Engineer: The target is a nuclear transport factor 2 family protein from Streptomyces: MDSTGTEGIQGRPATRGAKEVVLRYFDALVAGDRDAIRDSWAEEGSCWYGGDLPISGTWQGRDQVINGFLATAFAHLDPDREVGARVTNIFGEDEQVSVEWDSWGTGRTGRAYRQKNTAIFTVRNGAIVSMREYADTQHWERALVADRG

The starting minibinder is: SYFFGFFGGVTEESLDEAFEEVLKKIGGDSEKDKKDLEELLELMKRLVELIEKYEKEPSPSYDLEREINALLKEIFGRFPKYTEIFEEVLEQ

Where do they meet?

Analyst: Binder helix 3 lies across the target's Pro54, Trp59 and Asp63 to Gly68. The binder's aromatic N-terminal loop covers Leu70 to Ala75, while its Tyr54 reaches Arg108. All structures and binding outcomes here are computed, not measured.

Engineer: What does p.Asn69Ser do in helix 3?

Analyst: It is predicted to be helpful and is carried forward. Serine keeps asparagine's hydrogen bond to the target's Pro54 backbone but gives up contact with Trp59. That hardly explains a gain; perhaps the smaller residue fits more easily.

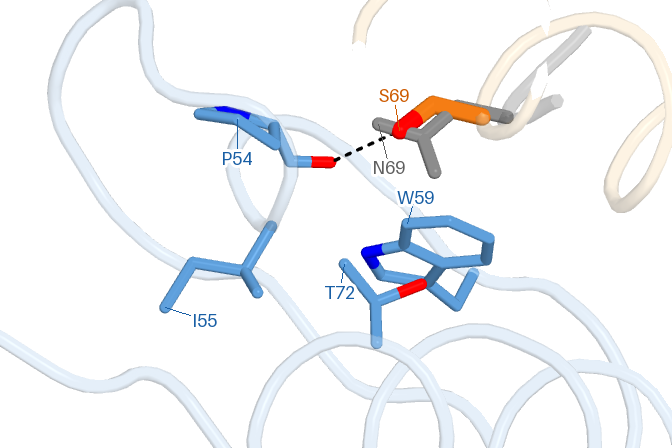
Position 69 with p.Asn69Ser, old side chain gray and new orange, beside target Pro54 and Trp59 in blue. Dashes in these pictures mark polar contacts in a single prediction; only those that persist from model to model count as bonds in the text.

Engineer: And p.Tyr62Phe with p.Glu65Asp, in the same helix?

Analyst: A large predicted loss. Without its hydroxyl, residue 62 no longer hydrogen-bonds to the target's Asp52 backbone, and its contacts with Asp147 and Arg148 go too. Asp65 still bonds to target His76, with less surface contact. Either mutation could be responsible.

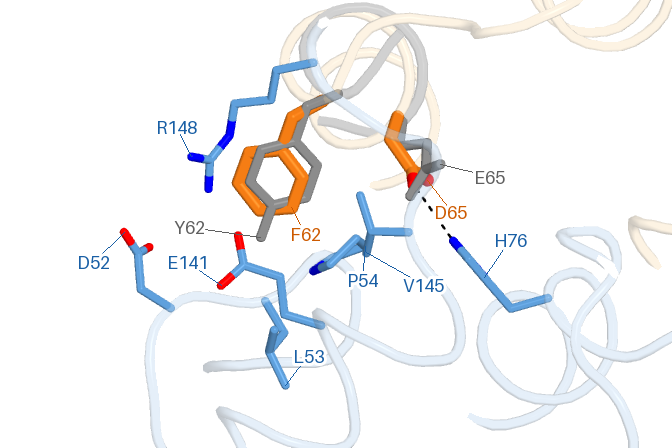
Mutations p.Tyr62Phe and p.Glu65Asp near target Asp52, Pro54 and His76.

Engineer: How about p.Leu72Arg, further along?

Analyst: It is computed to be unfavorable. Arginine rests against target Gly68, as leucine does, and adds a hydrogen bond to the Asn67 backbone. However, the binder's Ser1 and Tyr2 lose contacts, which may outweigh that bond.

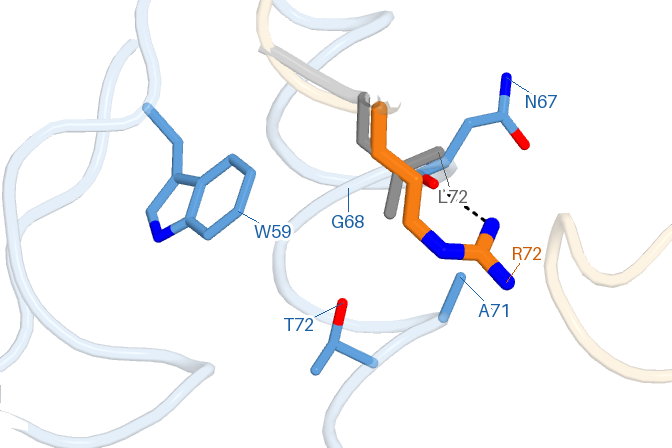
Mutation p.Leu72Arg beside target Asn67 and Gly68.

Engineer: What about its neighbor, with p.Lys73Glu?

Analyst: That is predicted to be very damaging, leaving no reliable binding mode. Lysine lies along the target's Trp59 and Gln64 and donates a hydrogen bond to the Ser56 backbone. Glutamate is shorter and cannot serve as that donor.

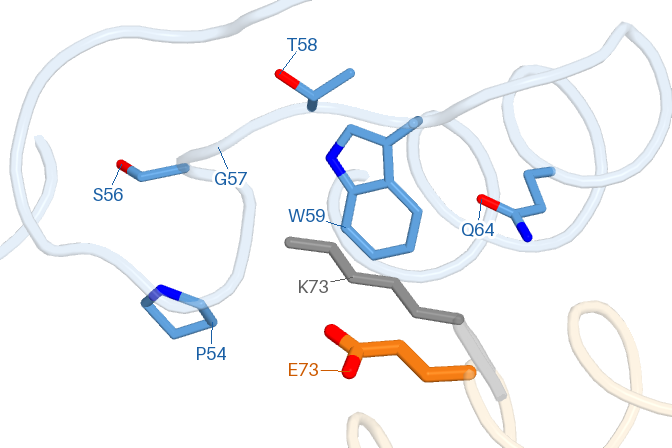
Mutation p.Lys73Glu with target Ser56, Trp59 and Gln64.

Engineer: Suppose p.Phe4Ile in the N-terminal loop joins p.Gly77Asn in helix 3?

Analyst: The pair is predicted to be very harmful, and the binder's placement becomes uncertain. Phe4 fills a largely hydrophobic patch around target Ile37, Leu70 and Phe74, whereas Gly77 only grazes Gln64. Losing the ring or crowding the helix could each matter.

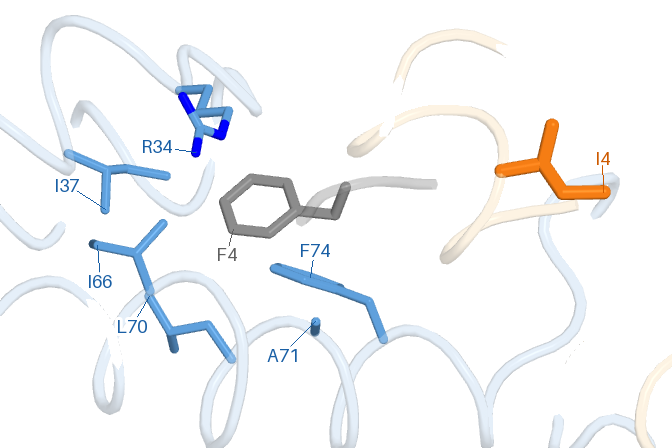
Mutation p.Phe4Ile, overlaid on the earlier design's pose, among target Ile37, Leu70 and Phe74.

Engineer: What happens with p.Lys73Leu?

Analyst: Another large predicted loss, with no dependable pose. Leucine is uncharged, so glutamate's negative charge cannot be the whole story at this position. Both replacements lack lysine's reach along target Trp59 and its amine, which likely matter here.

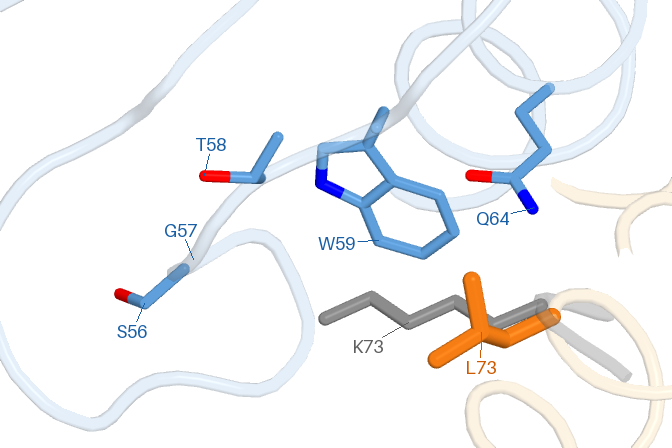
Mutation p.Lys73Leu, overlaid on the earlier design's pose, near target Ser56, Trp59 and Gln64.

Engineer: And p.Tyr2Gln, near the N-terminus?

Analyst: It is computed to be strongly unfavorable. Tyrosine covers the target's Ala71, Thr72 and Ala75; glutamine moves to Pro79 instead. Binder Phe4 also leaves Leu70 and Phe74, suggesting that the tyrosine ring helps seat the whole loop.

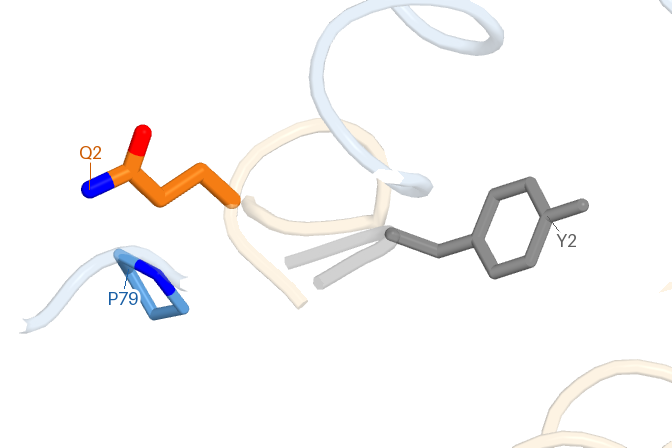
Mutation p.Tyr2Gln near target Pro79, with the old binder superimposed on the new pose.

Engineer: How does p.Glu55Asn fare, in helix 2?

Analyst: It is predicted to be harmful. Glu55's backbone hydrogen-bonds to target Arg108, while asparagine scarcely reaches that residue. Losing a negative charge near arginine may contribute, though a backbone contact leaves the cause unclear.

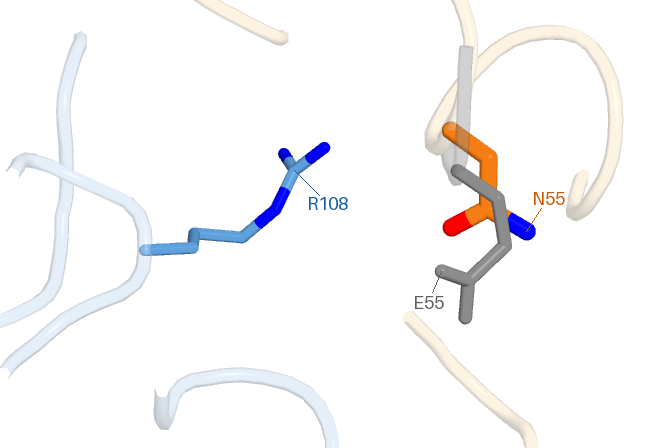
Mutation p.Glu55Asn next to target Arg108.

Engineer: What comes of p.Glu65Ser?

Analyst: A predicted gain, making this mutant the best design so far. Serine preserves the contact with target Pro54 and the hydrogen bond to His76. The pose shifts, bringing binder Ser59 against Thr109 and Ala146, although the N-terminal loop sheds some contacts. The compact side chain may permit this reseating.

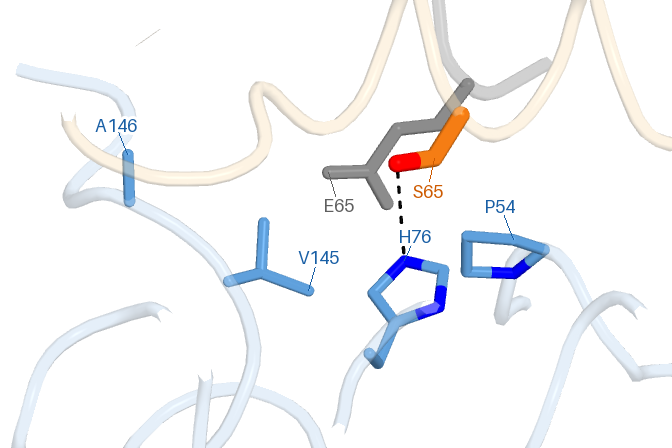
Mutation p.Glu65Ser with target Pro54, His76 and Ala146.

Engineer: On that background, what about p.Phe3Leu plus p.Leu72Lys?

Analyst: Together they are predicted to be highly damaging. Leu3 retains little of phenylalanine's contact with target Phe74. Lys72 trades contact with Gly68 for hydrogen bonds to Asn67 and Thr72, while binder Lys73 loses its bond to the backbone of target Thr58. Their shares can't be separated.

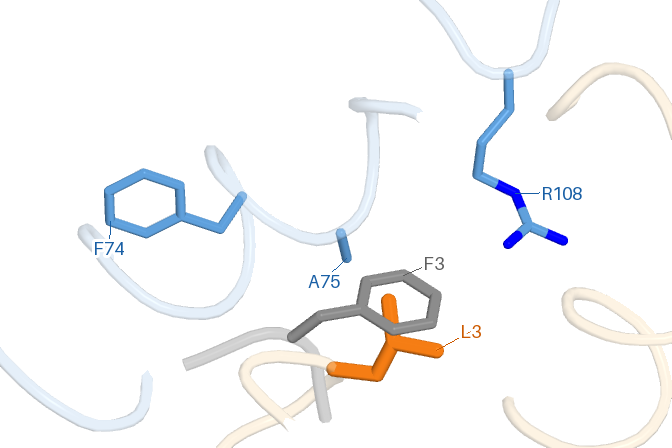
Mutation p.Phe3Leu near target Phe74 and Ala75.

Engineer: And p.Arg66Tyr, in helix 3?

Analyst: It is predicted to be harmless, but with no advantage it isn't kept. Arginine's salt bridge to target Asp52 disappears, while the ring lies against Leu53 and Pro54. The added nonpolar contact plausibly compensates.

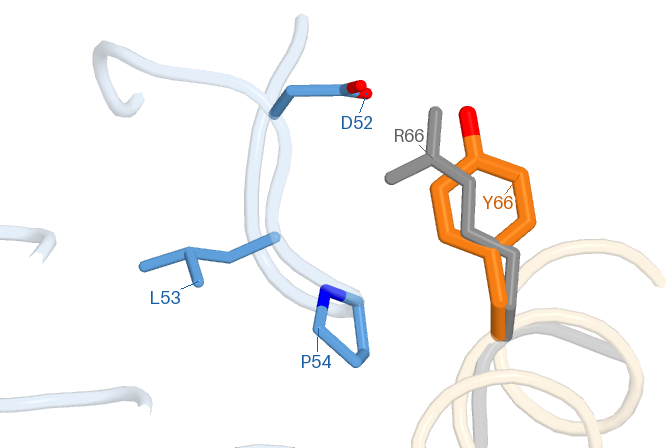
Mutation p.Arg66Tyr beside target Asp52, Leu53 and Pro54.

Engineer: What if p.Pro60Met, in the loop before helix 3, accompanies p.Ser69Trp?

Analyst: The predicted loss is large. Methionine keeps proline's contacts with target His76 and Ala146 but misses Arg108. Tryptophan touches target Trp59 yet forfeits serine's bond to the Pro54 backbone, and binder Lys73 leaves Trp59. Crowding is plausible, but neither mutation is isolated.

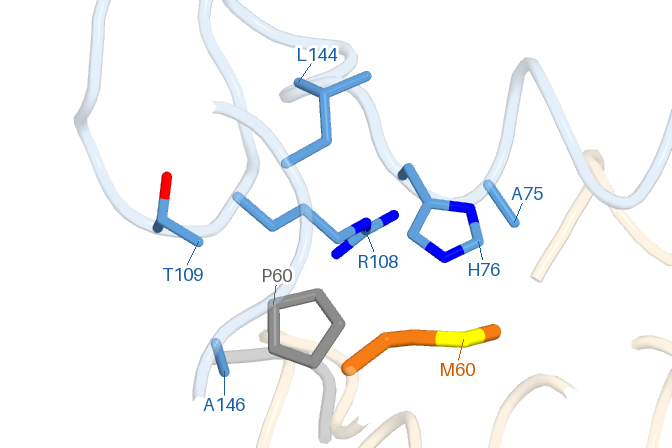
Mutation p.Pro60Met with target His76, Arg108 and Ala146.

Engineer: How about p.Pro60Asn with p.Phe76Ile in helix 3?

Analyst: This mutant is computed to be very unfavorable. Asn60 makes no lasting target contact, and binder Tyr54 loses its hydrogen bonds to Ala75 and Arg108. Isoleucine keeps phenylalanine's partners, target Asp63, Gln64 and Asn67. That points toward losing the rigid proline, without proving it.

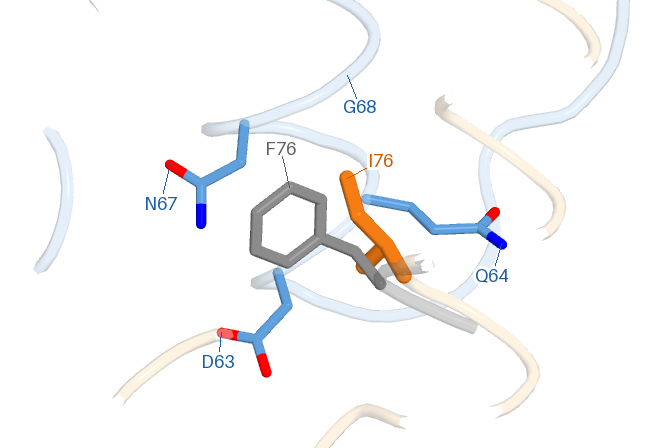
Mutation p.Phe76Ile against target Asp63, Gln64 and Asn67.

Engineer: And p.Glu55Asp together with p.Glu84Arg in helix 4?

Analyst: The combination is predicted to be advantageous and becomes the best design so far. Residue 55 only brushes target Arg108, before and after. Glu84 has no stable contact, whereas arginine forms salt bridges with target Glu43 and Asp63. Matching that acidic patch is an appealing explanation, though Asp55 may contribute.

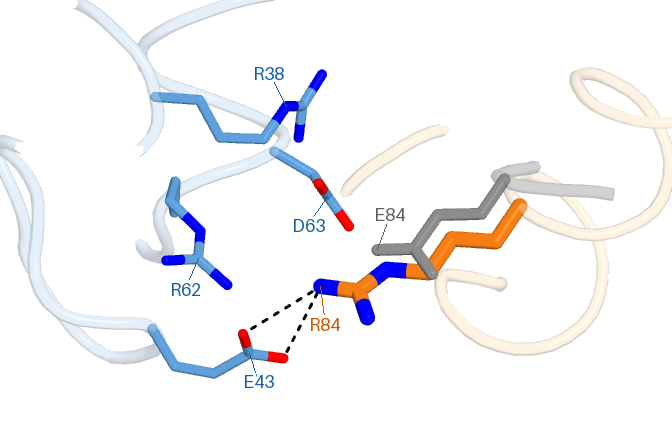
Mutation p.Glu84Arg with target Glu43 and Asp63.

Engineer: What does p.Leu72Arg do in this setting?

Analyst: Again it is predicted to be harmful. Arginine keeps the contact with target Gly68, bonds to the Asn67 backbone and reaches Ala71, but binder Tyr2 loses Ala75, Pro79 and Arg108. As before, the longer, charged residue seems to unsettle the N-terminal loop.

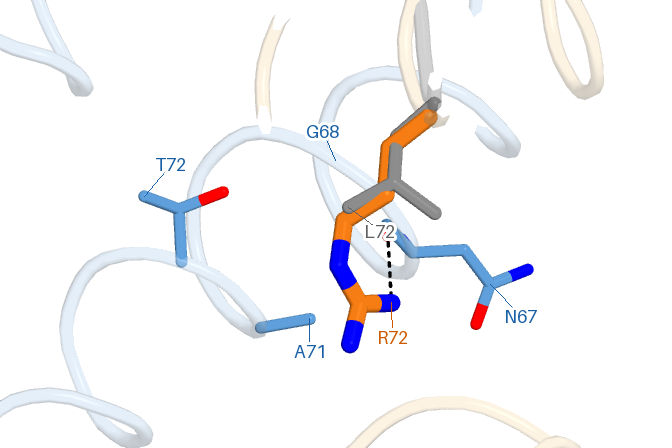
Mutation p.Leu72Arg near target Asn67, Gly68 and Ala71.

Engineer: And p.Glu57Lys, in the loop after helix 2, with p.Phe76Arg?

Analyst: That pair is predicted to be severely damaging. Residue 57 loses its backbone hydrogen bond to target Arg108 and brings a like charge nearby. Arg76 gains a salt bridge to target Asp63 but abandons the ring's contact with Gln64. Either could account for the loss.

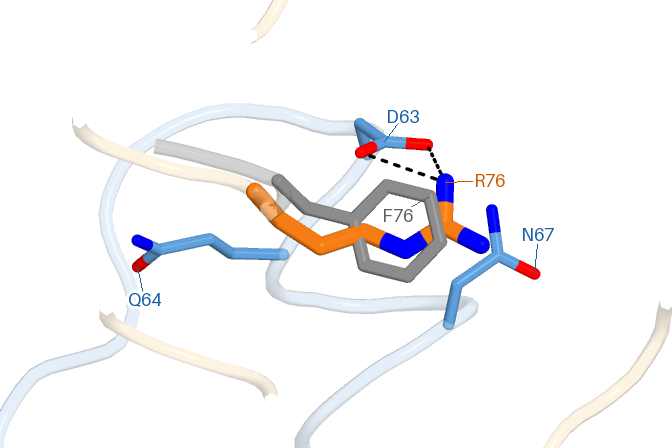
Mutation p.Phe76Arg beside target Asp63, Gln64 and Asn67.

Engineer: Which design comes out best overall?

Analyst: The one carrying p.Glu55Asp, p.Glu65Ser, p.Asn69Ser and p.Glu84Arg, a large predicted gain over the start with a confidently modelled interface: SYFFGFFGGVTEESLDEAFEEVLKKIGGDSEKDKKDLEELLELMKRLVELIEKYDKEPSPSYDLSREISALLKEIFGRFPKYTRIFEEVLEQ

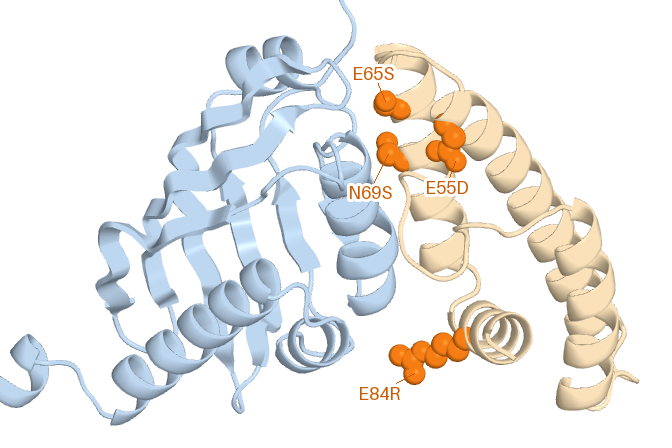
The final complex, with the target pale blue, the binder pale orange and the changed side chains as orange spheres.

Engineer: So what does this target want from a binder?

Analyst: The predictions favor Lys73 along target Trp59, Tyr2 by target Ala75, and small hydrogen-bonding serines at 65 and 69 beside target Pro54. They prefer leucine at 72 and an acidic residue at 55, while 66 accepts arginine or tyrosine. Binder Tyr54, never varied, holds target Ala75 and Arg108.

Evidence from paired mutations is weaker, but supports rings at binder positions 3, 4 and 76, Glu57 and Pro60 near target Arg108, Tyr62's hydroxyl toward target Asp52, and Arg84 facing target Glu43 and Asp63.

The predictions argue against replacing Lys73, lengthening 72 with a charged side chain, and probably adding bulk at 69. A new hydrogen bond or salt bridge seems a poor trade when the aromatic loop loses its seat.